Scientist: The target is a carrier domain-containing protein from Amycolatopsis: MSIDEFLEIVARECGLYLTQDDLRTDFDQLPRWDSFHLLKLLSAFEAATGRPLSATRFLESRSLADLHAQVGTTE

The starting antibody Fv, numbered sequentially along each chain, is: VH: EVQLVESGGGLVQPGGSLRLSCAASGYTFSSYIINWVRQAPGKGLEWVGDILIKSGVTNYNQNFKDRFTISRDKSKNTAYLQMNSLRAEDTAVYYCARFDLFGRFGGENDYWGQGTLVTVSS VL: DIQMTQSPSSLSASVGDRVTITCRASESVSGKLNNYLNWFQQKPGKAPKLLIYSASKLQSGVPSRFSGSGSGTDFTLTISSLQPEDFATYYCHQFLYPPLAFGQGTKVEIK

Folding the sequences together gives this model.
């Protein structure tokens, strides 16, 4: 999944227009980040990739880069 | 070269309807967000709403209270602004714009159309 | 919703003057490394043009006399030596989350 596609899904599901510079920022330092965003994104990324993701690894993630690594290879 | 071209503006009576088009070229249309921004004569910029082209998800300025609808046709590389129940205060130049919101290109470029004038008058 | 307030609404200055325009957001538009605030210039009869992105980064082709600073809720656009072509209206714009918002604008007039 490309970085552009990843961030568009974040915008769609979380309503945040985050940028590439935010990928390595810990979630607790992102503006307006809410723990419920992870639940929305888990469902959305499973739908987008067509495969199950580890809920445990997803919920333990600390940054968008950690999530991106779990949803597949760069396109 | 990236281009955005608005069309469909004109004179309309209060209570009428009008659909504006934003034809996009020179980039991958589905990979971006298109914004509608208006400017009444002698006034500042007012954000109308946007559309995530790939998904079709839209967001709106609350001031328009469901009178305006944003849509797109990916096969025509075109976004639309449907305006209903028009009022005199809707008289403005309407722009479509593609902002570099995700920093895809280091935030280097924004692209705006030339604008199309909508006049709501008897 | 995030409200954006600019000050002043208008100003008049001489060529060579240093001009400062401020923008306040009703809530933070910043993360740790990123500011979700842009500055636009608009000349009469033209579409707006991006000057400064991410609060402080100069858009390509924009003269170095323009600069931006600030974070959180308070932001500043500075023109270090005003030129005749800088007659325009300047807008700040938040883009962190919808509804997106512009400040009301600051009109800069050259004496």
């Amino acid at each position: 999944m490309s970085i552009d596609e990843f961030l568009e899904i974040v915008a769609r599901e979380c309503g945040l227009y985050l940028t590439q510079d935010d990928l390595r920022t810990d979630f607790d330092q992102l503006p307006r980040w809410d723990s419920f965003h992870l639940l929305k994104l888990l469902s959305a990324f499973e739908a987008a990739t067509g495969r199950p993701l580890s809920a445990t690894r997803f919920l333990e993630s600390r940054s968008l880069a950690d999530l991106h690594a779990q949803v597949g290879t760069t396109e | 070269e990236v281009q955005l071209v608005e069309s469909g503006g004109g004179l309309v009576q209060p209570g009428g309807s009008l659909r504006l088009s934003c034809a996009a070229s020179g980039y991958t249309f589905s990979s971006y967000i298109i914004n509608w921004v208006r400017q009444a004569p002698g006034k500042g910029l007012e954000w109308v709403g946007d559309i995530l082209i790939k998904s079709g998800v839209t967001n709106y300025n609350q001031n328009f209270k469901d009178r305006f609808t944003i849509s797109r046709d990916k096969s025509k590389n075109t976004a639309y602004l449907q305006m209903n129940s028009l009022r005199a205060e809707d008289t403005a130049v309407y722009y479509c714009a593609r902002f570099d919101l995700f920093g895809r290109f280091g935030g280097e470029n924004d692209y705006w159309g030339q604008g199309t004038l909508v006049t709501v008058s008897s | 919703d995030i409200q954006m307030t600019q000050s002043p609404s208008s100003l008049s200055a001489s060529v060579g003057d240093r001009v400062t325009i401020t923008c306040r957001a009703s809530e933070s538009v910043s993360g740790k490394l990123n500011n979700y605030l842009n500055w636009f210039q608009q000349k009469p009869g033209k579409a707006p043009k991006l000057l400064i992105y991410s609060a402080s980064k100069l858009q390509s082709g924009v003269p170095s006399r323009f600069s931006g600073s600030g974070s959180g809720t308070d932001f500043t656009l500075t023109i270090s030596s005003l030129q005749p072509e800088d007659f325009a209206t300047y807008y700040c714009h938040q883009f962190l989350y919808p509804p997106l918002a512009f400040g009301q604008g600051t009109k800069v007039e050259i004496k």

Where do they meet?

Colleague: On the target's helix around Glu8 and Arg12, and the stretch from Gly15 to Arg32. Heavy-chain loops cover the helix, light-chain loops reach toward Arg32, and both chains surround target Tyr17. All structures and binding effects here come from prediction, not laboratory measurement.

Scientist: What about light-chain Lys32→Asn with Leu100→Pro? The lysine hydrogen-bonds to target Gln29, and the leucine rests against target Tyr17.

Colleague: Predicted affinity falls sharply. No reliable pose emerges, so either the shorter side chain or proline's backbone constraint could be responsible.

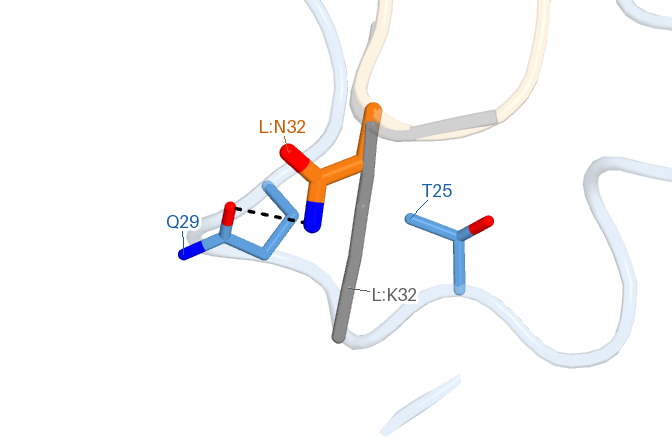
Light-chain Lys32→Asn near target Thr25 and Gln29, with the old side chain gray, the new one orange and target residues blue. Dashes in these pictures mark polar contacts in a single prediction; the description keeps to bonds found in a majority of the models.

Scientist: And heavy-chain Leu101→Phe with light-chain Gly31→Asn? The leucine contacts target Tyr17, while the glycine grazes target Gln29 and Pro31.

Colleague: That variant is a far poorer predicted binder, with uncertain placement. The ring might crowd Tyr17, but neither swap is isolated.

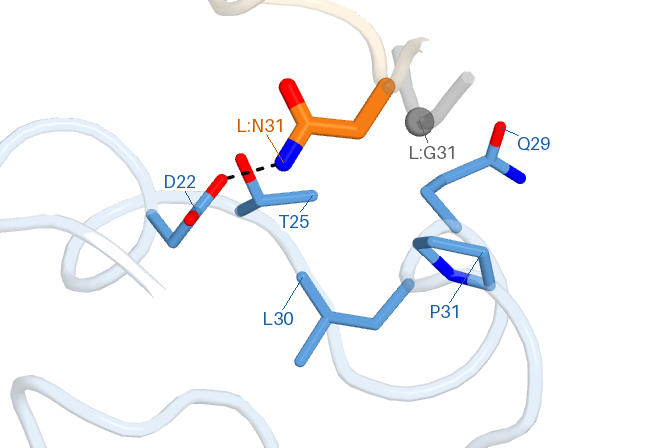
Light-chain Gly31→Asn near target Asp22, Gln29 and Pro31.

Scientist: Heavy-chain Gly103 just brushes target Thr19 and Gln20, as light-chain Ser30 does target Pro31. How do Gly103→Ala and Ser30→Lys fare?

Colleague: They come out behind in the prediction. Both new residues stay marginal, while light-chain Lys32 loses its backbone hydrogen bond to target Gln29 and light-chain Tyr36 leaves target Pro31. Gains elsewhere apparently don't compensate.

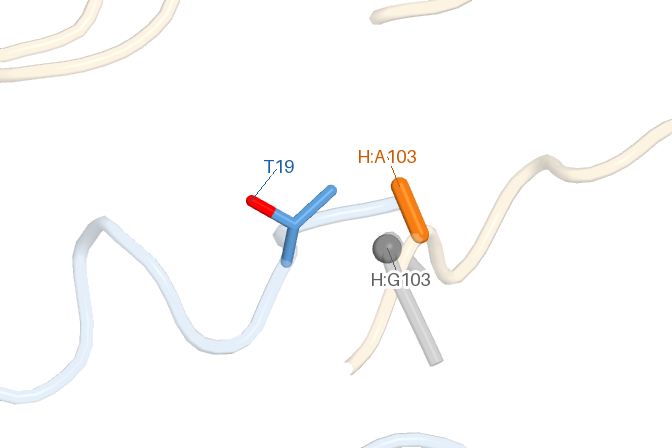
Heavy-chain Gly103→Ala beside target Thr19.

Scientist: What of heavy-chain Ser55→Thr and light-chain Leu100→Met, where the originals touch target Arg12 and Tyr17 respectively?

Colleague: The pair is predicted to be very harmful. Modest as the swaps look, there is no dependable pose to explain why.

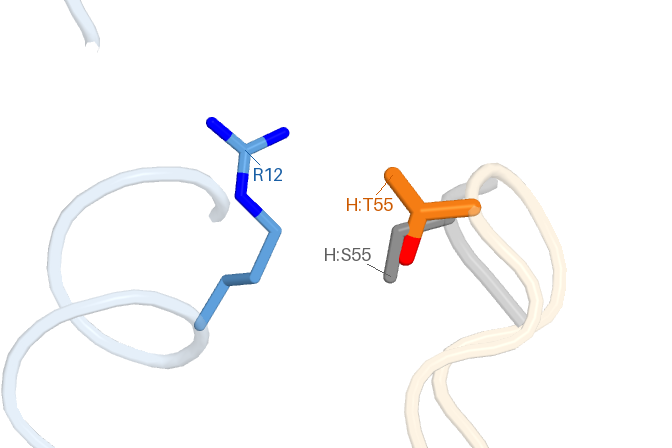
Heavy-chain Ser55→Thr beside target Arg12.

Scientist: Suppose light-chain Leu100→Ile, at that Tyr17 contact, accompanies heavy-chain Ile53→Val, where isoleucine only skims target Glu8?

Colleague: That is predicted to be harmless but no better, so the starting design remains the current lead. Valine makes no lasting contact, and the new isoleucine still meets Tyr17, probably because it preserves leucine's size and hydrophobicity.

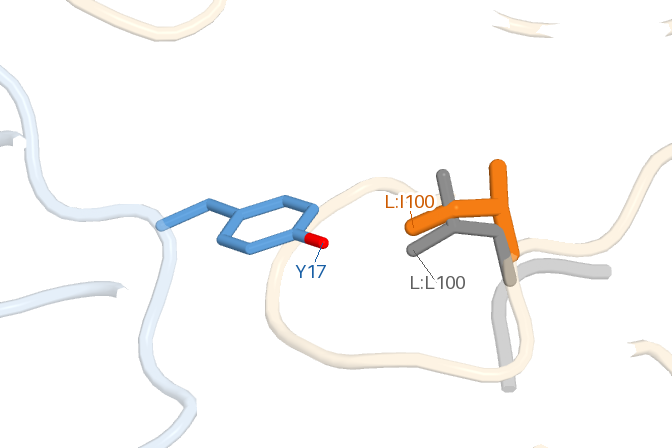
Light-chain Leu100→Ile beside target Tyr17.

Scientist: How about light-chain Ser30→Asn and Leu96→Phe? The serine grazes target Pro31. The leucine lies against it and shares a backbone hydrogen bond with target Tyr17.

Colleague: The variant is predicted to bind much worse. Its pose is unresolved, so a bulky ring disturbing that backbone pairing is only a guess.

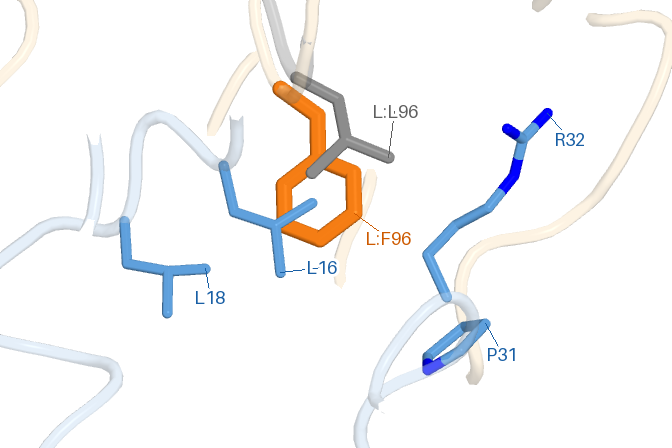
Light-chain Leu96→Phe near target Leu16, Leu18, Pro31 and Arg32.

Scientist: And light-chain Gly31→Asn, near target Gln29 and Pro31, with light-chain Pro98→Phe, where proline touches target Tyr17?

Colleague: Predicted affinity drops steeply, without a trustworthy pose. Asparagine here has appeared in another poor variant, though never alone.

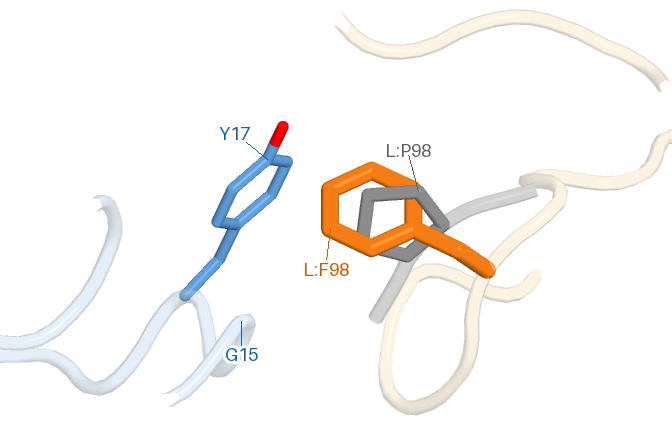
Light-chain Pro98→Phe near target Gly15 and Tyr17, overlaid on the earlier design's pose.

Scientist: What if that proline gets light-chain Pro98→Val, alongside heavy-chain Gly106→Phe, where glycine has no consistent target contact?

Colleague: This comes out ahead in the prediction and becomes the current lead. The phenylalanine reaches target Thr19. Valine nestles against target Gly15 and forms a backbone hydrogen bond with it, plausibly using the amide hydrogen that proline lacks. Either swap could supply the gain.

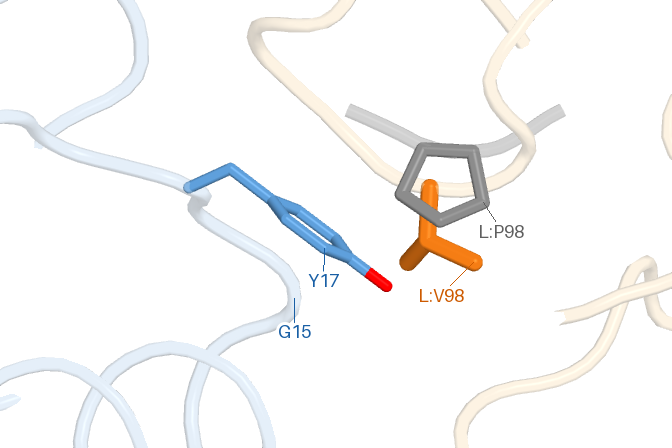
Light-chain Pro98→Val beside target Gly15 and Tyr17.

Scientist: On that lead, light-chain Tyr97 covers target Gly15, Leu16 and Arg32, and light-chain Leu100 still meets target Tyr17. What do Tyr97→His and Leu100→Ile do?

Colleague: They are predicted to be strongly harmful, leaving no credible pose. Isoleucine was tolerated in the earlier background, so I suspect the smaller, more polar histidine covers that patch poorly.

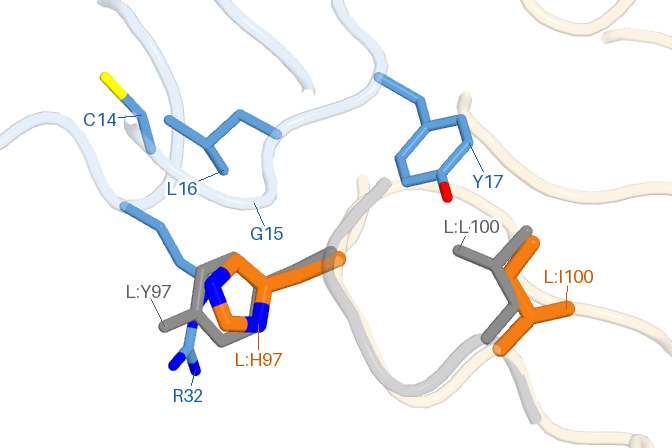
Light-chain Tyr97→His and Leu100→Ile near target Gly15, Leu16, Tyr17 and Arg32.

Scientist: Heavy-chain Ser55 now hydrogen-bonds to target Glu8, and light-chain Gly31 skims target Pro31. What about Ser55→Asn with Gly31→Lys?

Colleague: They come out far behind in the prediction. Placement is uncertain, but asparagine may not reproduce the small hydroxyl's bonding geometry.

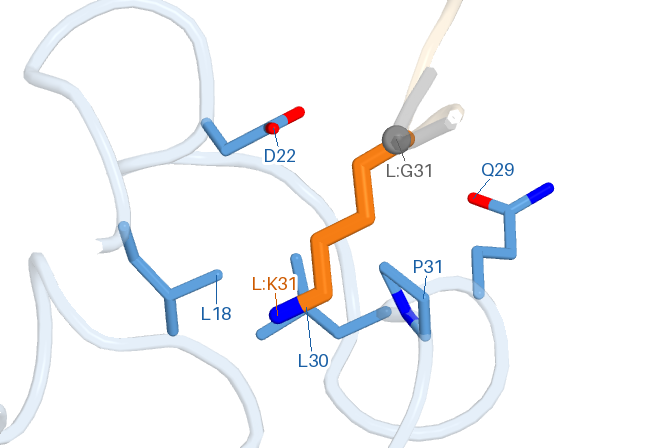
Light-chain Gly31→Lys near target Asp22, Leu30 and Pro31, overlaid on the earlier design's pose.

Scientist: And light-chain Tyr97→Arg with Val98→Ile, changing the ring over target Leu16 and Arg32 and the valine bonded to target Gly15?

Colleague: That makes a much poorer predicted binder, with no settled pose. Arginine could repel target Arg32, or isoleucine could be too large.

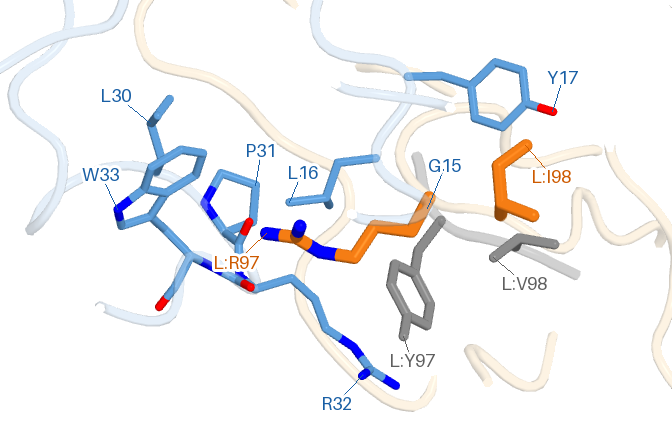
Light-chain Tyr97→Arg and Val98→Ile near target Gly15, Leu16 and Arg32, overlaid on the earlier design's pose.

Scientist: Light-chain Tyr36 contacts target Leu18 and Thr19 and hydrogen-bonds to target Asp22. How does Tyr36→Val fare with light-chain Gly31→Val, at the edge of target Pro31?

Colleague: Predicted affinity falls a long way. The pose is unreliable, but valine has neither tyrosine's reach nor its hydroxyl, which may account for the loss.

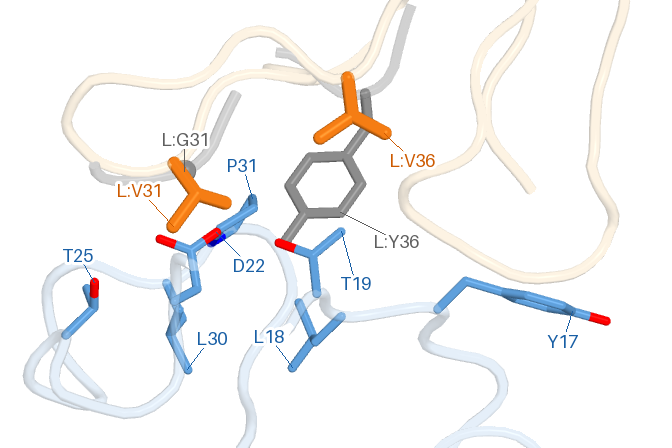
Light-chain Gly31→Val and Tyr36→Val near target Leu18, Thr19, Asp22 and Pro31, overlaid on the earlier design's pose.

Scientist: What about light-chain Tyr36→His at that same site, plus heavy-chain Phe102→Trp? The phenylalanine sits against target Leu7, Glu8, Ala11 and Tyr17.

Colleague: The variant is predicted to bind far worse. Histidine keeps Leu18 and the Asp22 bond but loses Thr19, while tryptophan retains only Leu7 and Glu8. Both replacement rings seem to fit less fully.

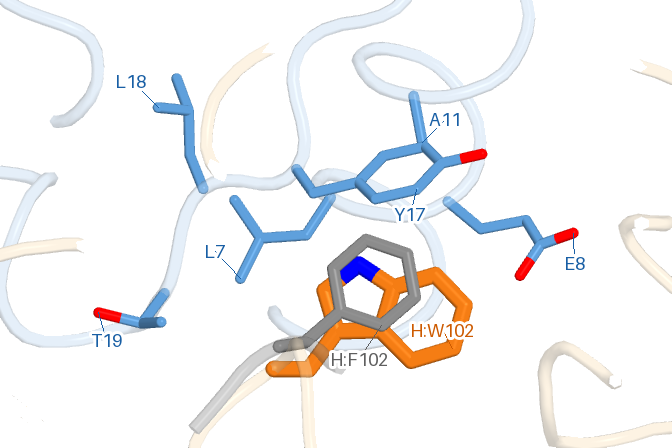
Heavy-chain Phe102→Trp near target Leu7, Glu8, Ala11 and Tyr17.

Scientist: And light-chain Leu96→Ile with Val98→Thr? The leucine touches target Leu16 and Pro31, and the two backbones bond to target Tyr17 and Gly15 respectively.

Colleague: Together they are predicted to be very harmful. Both backbone bonds survive, and only the Leu16 contact disappears. Altered branching or threonine's polarity may matter, but the contacts don't explain so large a drop.

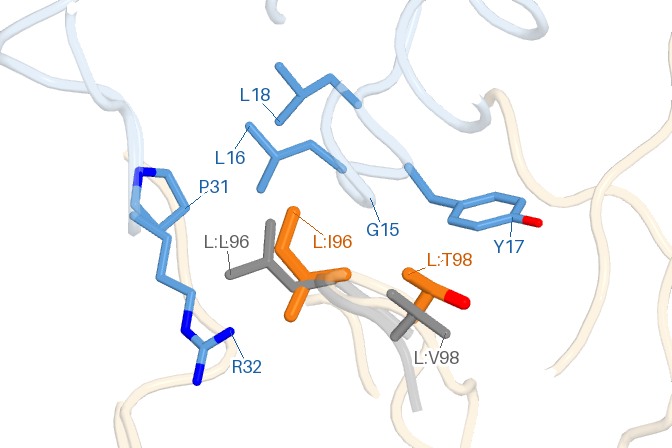
Light-chain Leu96→Ile and Val98→Thr near target Gly15, Leu16, Tyr17 and Pro31.

Scientist: Heavy-chain Asp50 hydrogen-bonds to target Tyr17, and heavy-chain Arg104 forms a salt bridge with target Asp4. What happens with Asp50→Ser and Arg104→Tyr?

Colleague: Predicted affinity falls heavily, and no convincing pose remains. Tyrosine cannot form that salt bridge and serine may not reach Tyr17, so either could be costly.

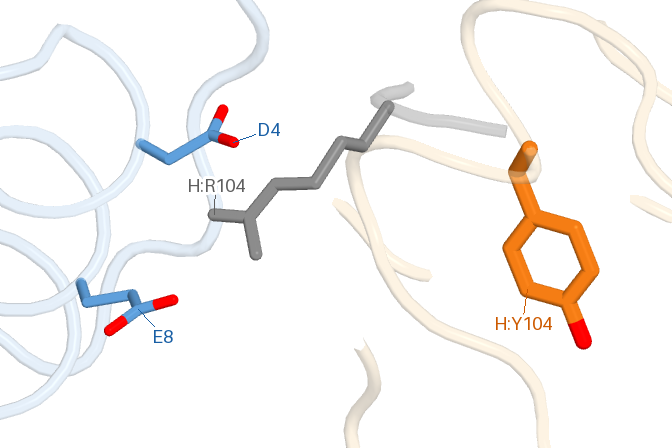
Heavy-chain Arg104→Tyr near target Asp4 and Glu8, overlaid on the earlier design's pose.

Scientist: How about heavy-chain Asp50→Asn and Ser55→Tyr, changing the hydrogen-bond partners of target Tyr17 and Glu8?

Colleague: They come out well behind in the prediction, with placement in doubt. Asparagine is a weaker acceptor than aspartate, and tyrosine is much bulkier than serine. Both are possible causes.

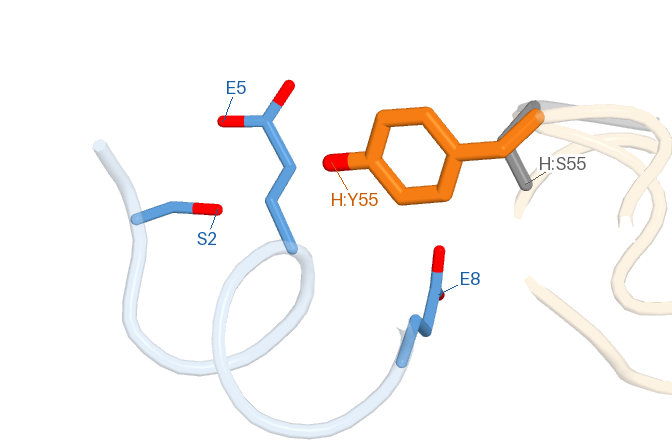
Heavy-chain Ser55→Tyr near target Ser2, Glu5 and Glu8, overlaid on the earlier design's pose.

Scientist: And heavy-chain Val57→Ile with light-chain Gly31→Leu? The valine rests on target Arg12, and the glycine only brushes target Pro31.

Colleague: This is a better predicted binder and becomes the current lead. Isoleucine spans target Glu8 and Arg12, while leucine settles against target Asp22 and Leu30. Nearby, light-chain Leu33 and Asn34 gain hydrogen bonds to Asp22. Leucine may offer a nonpolar reach that asparagine, lysine and valine didn't, though each came with a second swap.

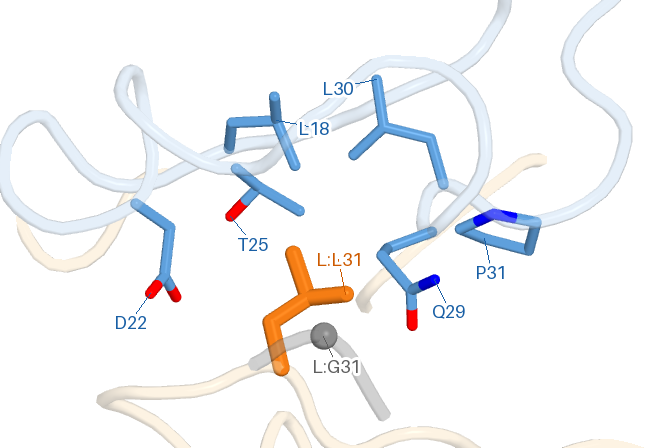
Light-chain Gly31→Leu near target Leu18, Asp22, Leu30 and Pro31.

Scientist: Which design is best overall?

Colleague: That one, carrying heavy-chain Val57→Ile and Gly106→Phe with light-chain Gly31→Leu and Pro98→Val. It is predicted to bind far better than the start, and its interface is modelled with confidence, although heavy-chain Phe106 is no longer among the clear contacts.

Its sequences are: VH: EVQLVESGGGLVQPGGSLRLSCAASGYTFSSYIINWVRQAPGKGLEWVGDILIKSGITNYNQNFKDRFTISRDKSKNTAYLQMNSLRAEDTAVYYCARFDLFGRFFGENDYWGQGTLVTVSS VL: DIQMTQSPSSLSASVGDRVTITCRASESVSLKLNNYLNWFQQKPGKAPKLLIYSASKLQSGVPSRFSGSGSGTDFTLTISSLQPEDFATYYCHQFLYVPLAFGQGTKVEIK

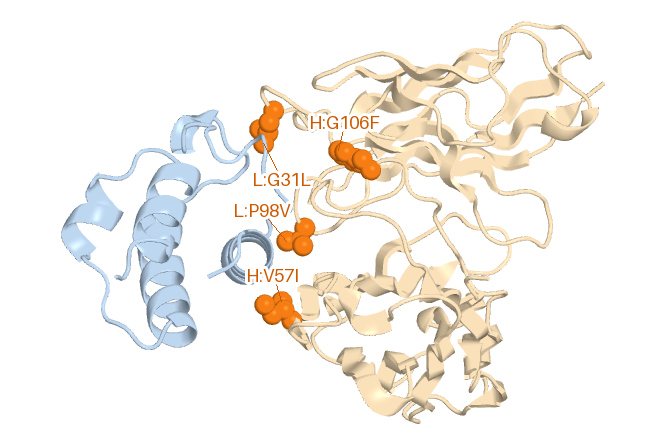
The whole final complex, with the target pale blue, the binder pale orange and side chains that differ from the start as orange spheres.

Scientist: So what does this target want from a binder?

Colleague: The predictions favor enclosing target Tyr17 with hydrogen-bonding groups at heavy-chain Asp50 and Asn59, and hydrophobic ones at heavy-chain Leu101 and Phe102 and light-chain Leu100. Along the helix, they favor heavy-chain Ile57 for packing, the small hydroxyl of heavy-chain Ser55 for target Glu8, and the positive charge of heavy-chain Arg104 for target Asp4 and Glu8.

On the light-chain side, they favor Leu96 and Val98 pairing with the target's backbone, Glu27 and aromatic Tyr97 beside target Arg32, and Leu31 against target Leu30. Light-chain Asn34 and Tyr36 supply hydrogen bonds to target Thr19 and Asp22.

They argue against replacing those tyrosines, enlarging heavy-chain Ser55 or Phe102, or removing the charges of heavy-chain Asp50 and Arg104. Because the swaps all came in pairs, each individual preference remains an inference.